The target is a nucleotide-binding universal stress UspA family protein from Conyzicola, and the sequence used may be only one of its domains.

Target sequence: MDEHGAELADTIVVGHDGSKDGDAAFEVALGLAARLGCALRLVRAWSAETAPHGTLMAGGYVASLAEASASIARVVERDAASRAADHPEVRIDYLARFGQAEAVLIAASSGALMLVVGGRGRGGFASMLLGSVSEQCVRHAHCPVLVVRTEKHGRADRNKERVTS

The starting binder, an 85-residue minibinder, was the first baseline: MEVHIEPLRDPPIEGHRGVAVSSPGRPVPVELYFRVRSPSDKPSDRQRRIARAIVRLLADDDDDDVEVAFNPSGGVLALADAVAS

The two are predicted to dock like this:
Amino acid sequence: MDEHGAELADTIVVGHDGSKDGDAAFEVALGLAARLGCALRLVRAWSAETAPHGTLMAGGYVASLAEASASIARVVERDAASRAADHPEVRIDYLARFGQAEAVLIAASSGALMLVVGGRGRGGFASMLLGSVSEQCVRHAHCPVLVVRTEKHGRADRNKERVTS
Amino acid sequence: MEVHIEPLRDPPIEGHRGVAVSSPGRPVPVELYFRVRSPSDKPSDRQRRIARAIVRLLADDDDDDVEVAFNPSGGVLALADAVAS
Repeated sequence: MDEHGAELADTIVVGHDGSKDGDAAFEVALGLAARLGCALRLVRAWSAETAPHGTLMAGGYVASLAEASASIARVVERDAASRAADHPEVRIDYLARFGQAEAVLIAASSGALMLVVGGRGRGGFASMLLGSVSEQCVRHAHCPVLVVRTEKHGRADRNKERVTS
Repeated sequence: MEVHIEPLRDPPIEGHRGVAVSSPGRPVPVELYFRVRSPSDKPSDRQRRIARAIVRLLADDDDDDVEVAFNPSGGVLALADAVAS
């Protein structure tokens, strides 16, 4: 009986950083949104770096930050389109926000049904259980946090390593 | 289809509990973390909805015929209990 939609929170938030774990998190979040009948909000945090980009024209125009976020959101939407097509019934909002990833995602978790993140970003050692972003989200998010990985830690991978062709 | 739920131990996360949820069709489990006030607290309706959705997703199954294997570590809010109710 899902004719009236979800009675609880109406949005799953998923963090996306282009890593393999981030892509897997999006796929899981999309499947959950479909099963729960709720919307999905895909959030990409971005930051300007103090880079030696002597060629960048920082014009001083404040609207450029908002325009950059809108442009990044459009890129994220294009990159997600094939996966999103697996669940055309799910309404997806694509957002890019300037800031540190954990701060952006924690803020986005306010009022959300859940926050879905990858277990590690592009960095971190294989022995780490959580990356810094996912750990901060677990500690501080305003909703339950689902962590998605593409690589096993410890004992979960034992049977696969024993099988050789 | 059998879904397995195990408690996680995550040392740096005070006031939270985690469960790993896995199935034969998904060799890398997903991990759900949530706040608890007391180990004996019953899951909320919201937590129950989330738990059922995760279990069905991992079972790769659109029907309700999903079996859950549960391995509790006393005092942790159990995802299997939320799914069973």

All structures here are models, and every effect on binding is a computed judgement, drawn from how a structure prediction model rated the interface rather than from any measurement.

The first round combined L32->I, in the binder's third strand, with R46->T, in its first helix. With both installed, the binder was predicted to be inferior to the baseline, which stayed in place. I32 still packed against the target's L146. R46 had hydrogen-bonded to the backbone of the target's A112 and rested on L113, whereas T46 only grazed L113, probably because threonine is too short to replace arginine's reach. The pose also shifted, and V28 of the binder lost R149 and E151.

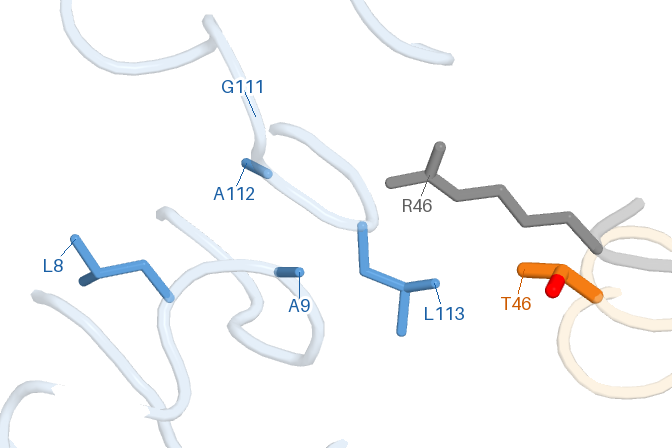
Close-up of R46->T, with the old side chain in gray, the new one in orange and target residues L8, A9, G111, A112 and L113 in blue. Here and below, any dashes link polar atoms that lie close in one sampled model; the text counts only contacts that most of the models share.

The next round paired I13->E, in a binder loop, with L32->I again. Following these substitutions, the target was predicted to be bound far worse than by the baseline, which was kept. I13 had packed on the target's V138, and L32 on L146. The model no longer placed the binder with confidence, so new contacts can't be read. A charged glutamate in place of a greasy isoleucine beside V138 is a likely contributor, though the pair was not separated.

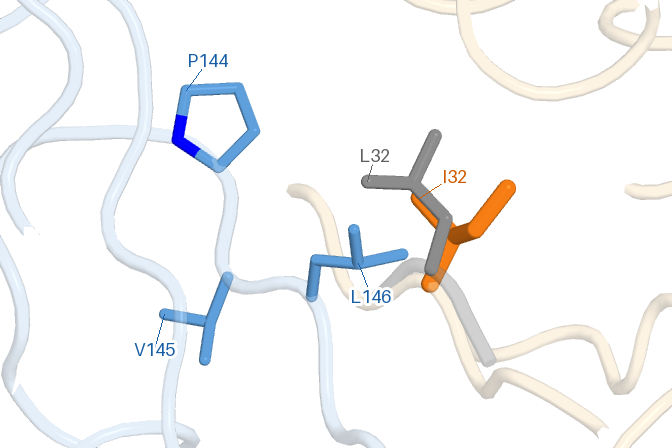
Close-up of L32->I, with target residues P144, V145 and L146.

R46->I and R56->K, both in the first helix, came next. This variant was expected to bind the target less tightly than the baseline, so neither was carried forward. I46 stayed against the target's L113 but lost the hydrogen bond to the A112 backbone, which an isoleucine side chain cannot make. K56 settled against the target's R35, which R56 had only brushed. V28 again lost its contacts with R149 and E151.

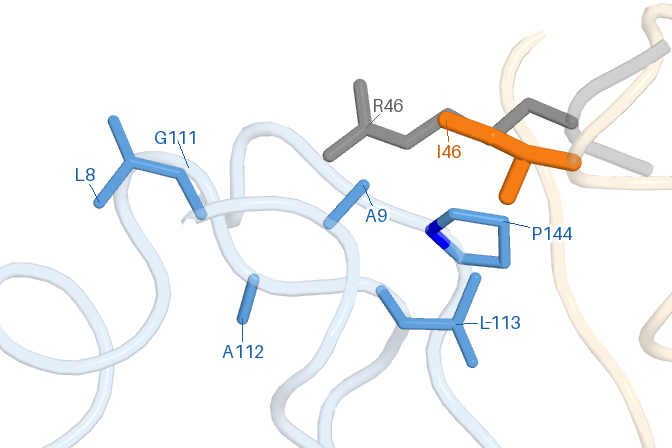
Close-up of R46->I, with target residues L8, A9, G111, A112, L113 and P144.

The following round joined I13->F to F34->I, the latter in the third strand. With them, the binder was predicted to grip the target far worse, and the baseline stood. I13 had packed on V138, while F34 had made only slight contact with the target's P144. No trustworthy placement emerged for the variant, so its contacts explain little. Phenylalanine is bulkier than isoleucine and may not have fitted beside V138, but the change at F34 could also have mattered.

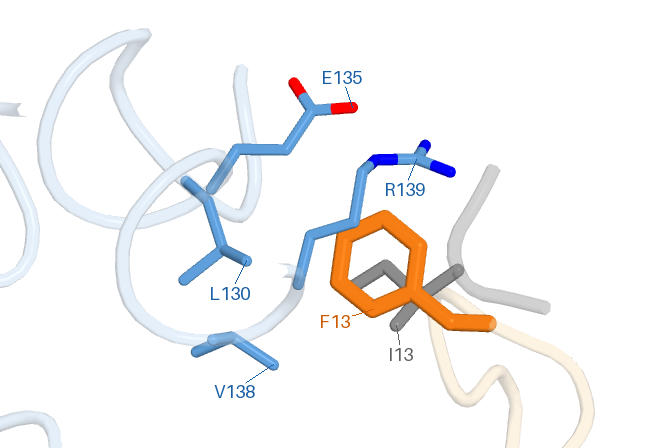
Close-up of I13->F, with target residues L130, E135, V138 and R139.

Then came E14->Q, in a loop, and Y33->H, in the third strand. E14->Q with Y33->H — predicted call: far worse. The baseline was retained. Position 14 had no lasting target contact before or after. Y33 had packed on the target's L130, V138 and V147 while its backbone paired with V145; H33 kept all of these except L130. Histidine is more polar than tyrosine's ring, which may suit this greasy patch poorly. The pose moved too, costing V28 its contacts with R149 and E151 and R46 its hydrogen bond to A112.

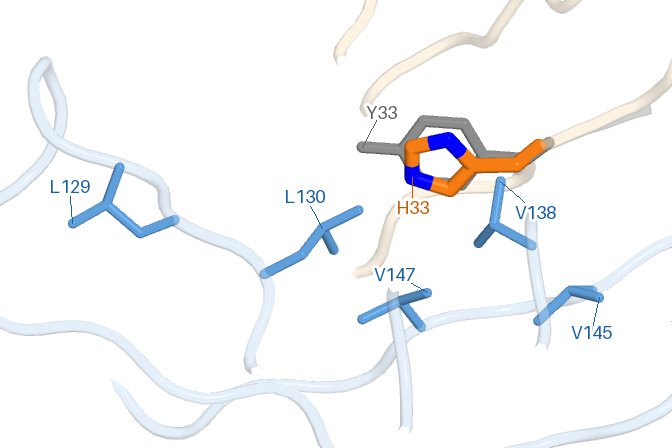
Close-up of Y33->H, with target residues L129, L130, V138, V145 and V147.

P27->V, in the loop before the third strand, was tried with R56->K. Following the pair, the binder–target complex showed impaired binding in the prediction, and the baseline did not change. P27 had lightly touched the target's K152; V27 lightly touched E151 instead. K56 packed on R35, placing two positive charges together, a possible cost. V28 lost R149 and E151 once more, and the round cannot say which substitution was responsible.

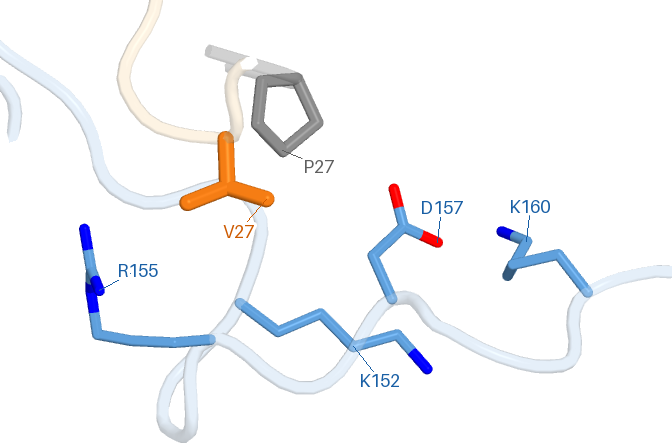
Close-up of P27->V, with target residues K152, R155, D157 and K160.

Two first-helix substitutions followed, I54->K and R56->Q. With both installed, the binder was predicted to be a far inferior one, and the baseline held. I54 had packed on the target's L32, and R56 had merely skimmed R35. The variant's pose was too uncertain to interpret. Putting a positive charge where isoleucine had met leucine is the more obvious liability, but that is an inference from a joint test.

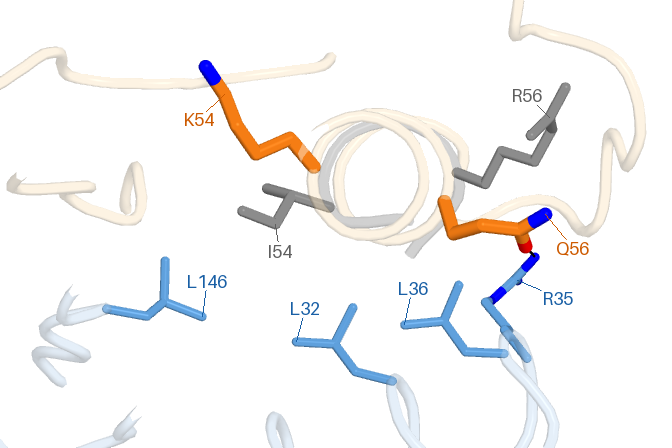
Close-up of I54->K and R56->Q, with target residues L32, R35, L36 and L146.

H16->Y, in the binder's second strand, was combined with P27->Y. Following these changes, the target was predicted to be bound far worse than by the baseline, which remained. H16 had hydrogen-bonded to the backbone of V138 and packed on V138 and R139; Y16 kept only the packing on V138. Y27 touched R149 and T150 lightly. There were gains, a backbone pairing between P29 and R149 and packing of F34 on P144, but V28 lost R149 and E151, and L57 lost G31. The lost contacts around H16 may have outweighed the gains.

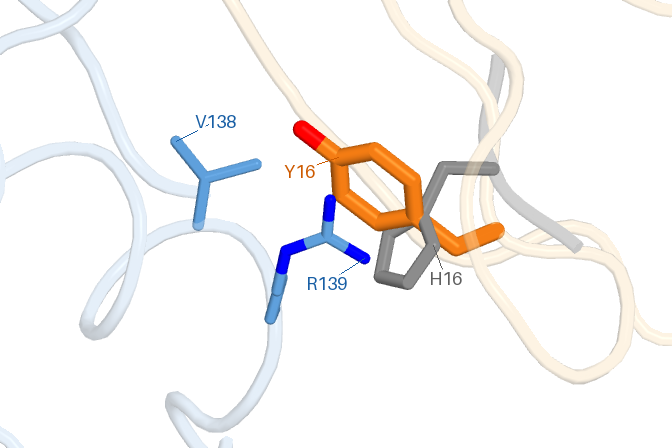
Close-up of H16->Y, with target residues V138 and R139.

The next pair was P27->D and L57->F, the second near the end of the first helix. This variant was expected to bind the target less tightly than the baseline, so both were dropped. D27 made light contact with R149, T150 and E151. L57 had packed on the target's V28, G31, L32 and R35; F57 kept all but R35, a loss that may have contributed. The pose shifted, and P29 gained a backbone pairing with R149 while the binder's V28 lost R149 and E151.

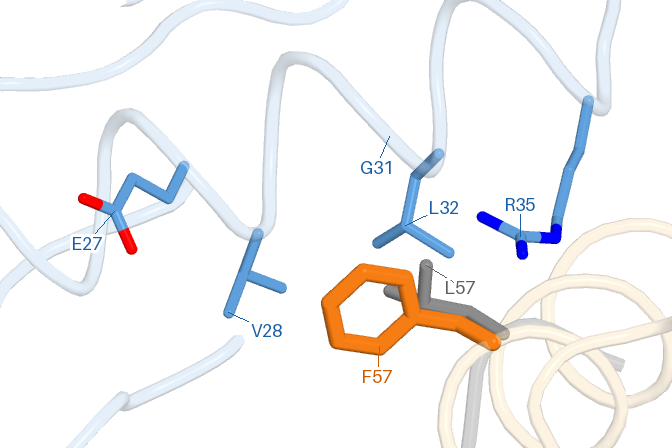
Close-up of L57->F, with target residues E27, V28, G31, L32 and R35.

H16->L and F34->M were then tested together. With them, the binder was predicted to grip the target worse, and the baseline was unchanged. L16 still packed on V138 but lost R139 and the hydrogen bond to the V138 backbone; leucine's side chain has no polar group to make one. M34 packed on P144 more firmly than F34 had. V28 lost its contact with E151. The gain at P144 evidently did not make up for the rest.

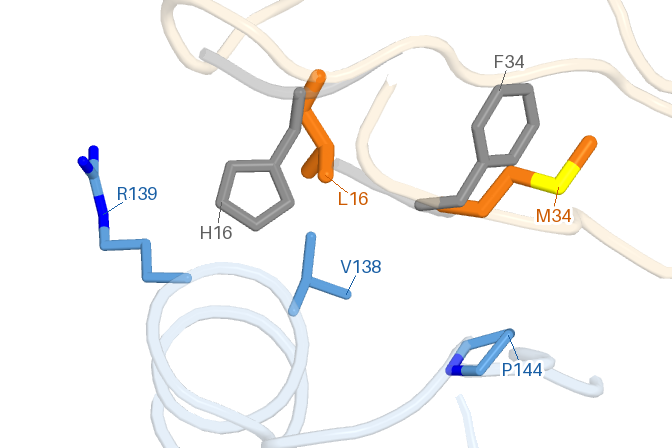
Close-up of H16->L and F34->M, with target residues V138, R139 and P144.

Next were V28->W, in the third strand, and A53->L, in the first helix. V28->W with A53->L — predicted call: far worse. The baseline carried on. V28 had packed on the target's R149, T150 and E151, and A53 on L36. The model gave no dependable pose for the variant. Both new side chains are much larger than the old, so crowding is a reasonable suspicion, without showing which one mattered more.

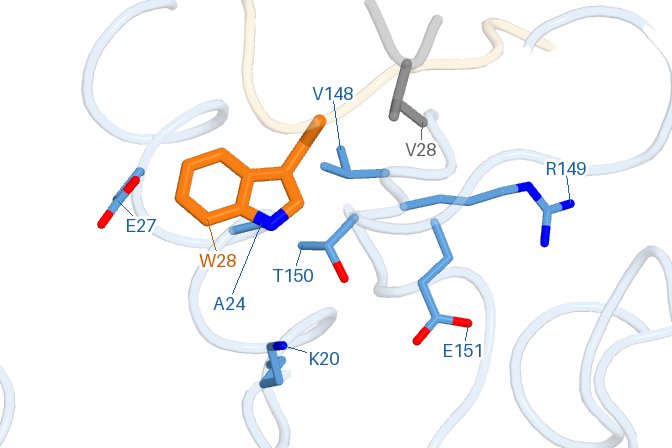
Close-up of V28->W, with the variant laid onto the earlier design's pose and target residues K20, A24, E27, V148, R149, T150 and E151.

L32->A was paired with A53->P. Following these substitutions, the complex showed severely impaired binding in the prediction, and the baseline was kept. L32 had packed on L146 and A53 on L36, but the variant's own contacts could not be read with confidence. Proline tends to disrupt helices, and position 53 lies within one, so that may have contributed; the smaller side chain at position 32 was not tested apart from it.

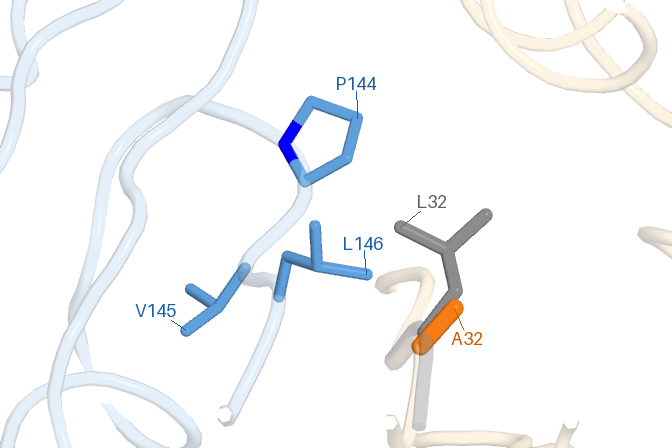
Close-up of L32->A, with target residues P144, V145 and L146.

D10->V, in a loop, was combined with L57->Y. With both installed, the binder was predicted to be a superior one, and this variant became the new baseline. D10 had made no steady contact, whereas V10 lightly touched the target's M128, L129, L130 and R149; losing a charge beside these mostly greasy residues may have helped. Y57 kept every contact of L57, including R35. The pose shifted: the binder's V30 gained V28 of the target, E31 packed on R149 and F34 on P144, although the binder's V28 lost R149 and E151. Credit cannot be divided between the two.

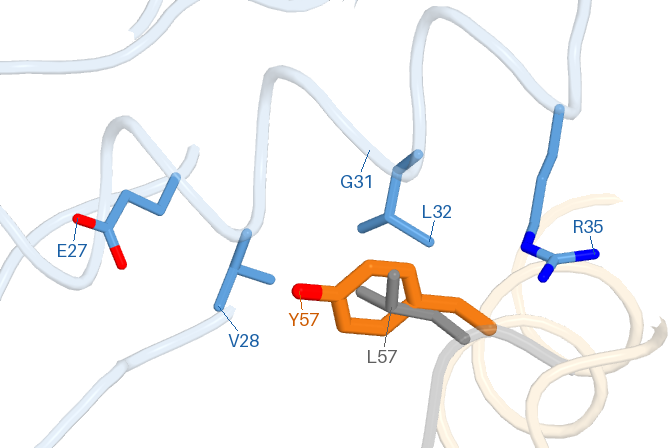
Close-up of L57->Y, with target residues E27, V28, G31, L32 and R35.

On this new baseline, I13->V was tried with R46->M. Following them, the target was predicted to be bound worse than by the baseline, which stayed. I13 now packed on both V138 and R139; V13 kept only R139, perhaps because valine is shorter. M46 held L113 but lost the hydrogen bond to the A112 backbone. With a shift in pose, V30 lost the target's V28, E31 its packing on R149, and I54 its contact with L146.

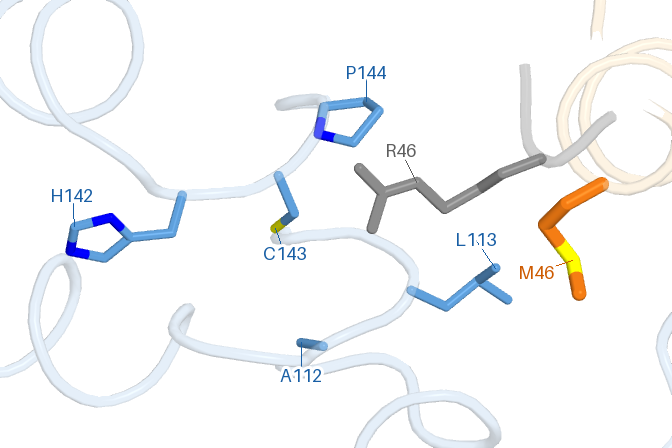
Close-up of R46->M, with target residues A112, L113, H142, C143 and P144.

P29->T and Y33->F, both in the third strand, came next. This variant was expected to bind the target more tightly than the baseline, and it took over that role. P29 had packed on E151; T29 hydrogen-bonded to E151 and paired with R149 through its backbone. F33 kept the packing on V138 and V147 and the backbone pairing with V145, so the tyrosine's hydroxyl seemed dispensable there. V30 lost the target's V28. The new hydrogen bonds at position 29 are a plausible source of the gain, but the two substitutions were not separated.

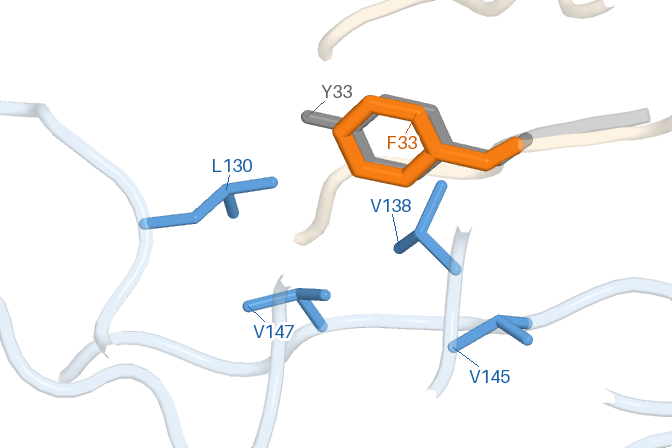
Close-up of Y33->F, with target residues L130, V138, V145 and V147.

The last round joined H4->F, in the first strand, to I13->Y. With them, the binder was predicted to grip the target far worse, and the baseline stood. Position 4 had no steady target contact either way. Y13 packed on L130 and V138 but gave up R139, and H16 lost R139 too. Elsewhere P12 gained R139, R35 gained H140, and R46 gained a hydrogen bond to the A9 backbone. The contacts alone do not account for so large a drop.

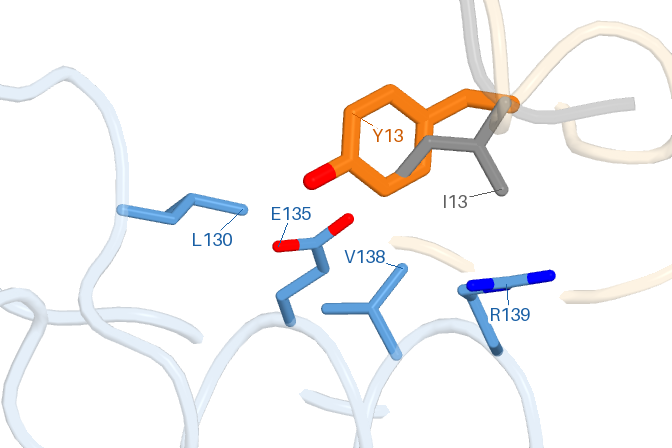
Close-up of I13->Y, with target residues L130, E135, V138 and R139.

The overall best was therefore the variant carrying D10->V, P29->T, Y33->F and L57->Y, predicted to bind far better than the starting design.

Final binder sequence: MEVHIEPLRVPPIEGHRGVAVSSPGRPVTVELFFRVRSPSDKPSDRQRRIARAIVRYLADDDDDDVEVAFNPSGGVLALADAVAS

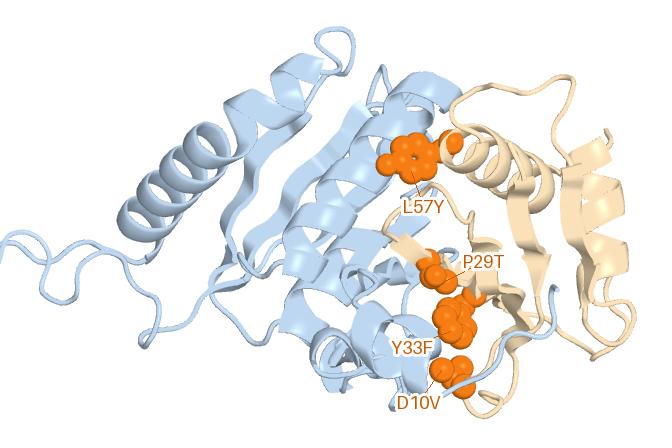
The whole final complex, with the target in pale blue, the binder in pale orange and the side chains that differ from the start as orange spheres.

Taken together, the predictions favor a binder whose third strand pairs along the target's strand from V145 to R149. In the final model, T29, E31 and F33 make backbone hydrogen bonds there, and E31 adds a salt bridge to R149. Position 33 is predicted to suit a flat, greasy ring against V138 and V147, with phenylalanine favored over histidine as far as paired tests can tell. L32 faces L146 and is best left greasy.

Around V138 and R139, the predictions favor isoleucine at position 13: glutamate, phenylalanine, valine and tyrosine all came in losing pairs. H16, which holds the V138 backbone through its side chain, also looks worth keeping, as neither tyrosine nor leucine preserved that bond.

On the first helix, greasy I50 and I54 and small A53 meet L113, L32 and L36, while Y57 covers V28, G31, L32 and R35. Arginine is the safer choice at position 46, since threonine, isoleucine and methionine all featured in losses. What to avoid, on this evidence, is charge in the greasy contacts, bulk at positions 28 and 53, and proline within the helix. Because every round changed two residues at once, these remain leanings rather than isolated effects.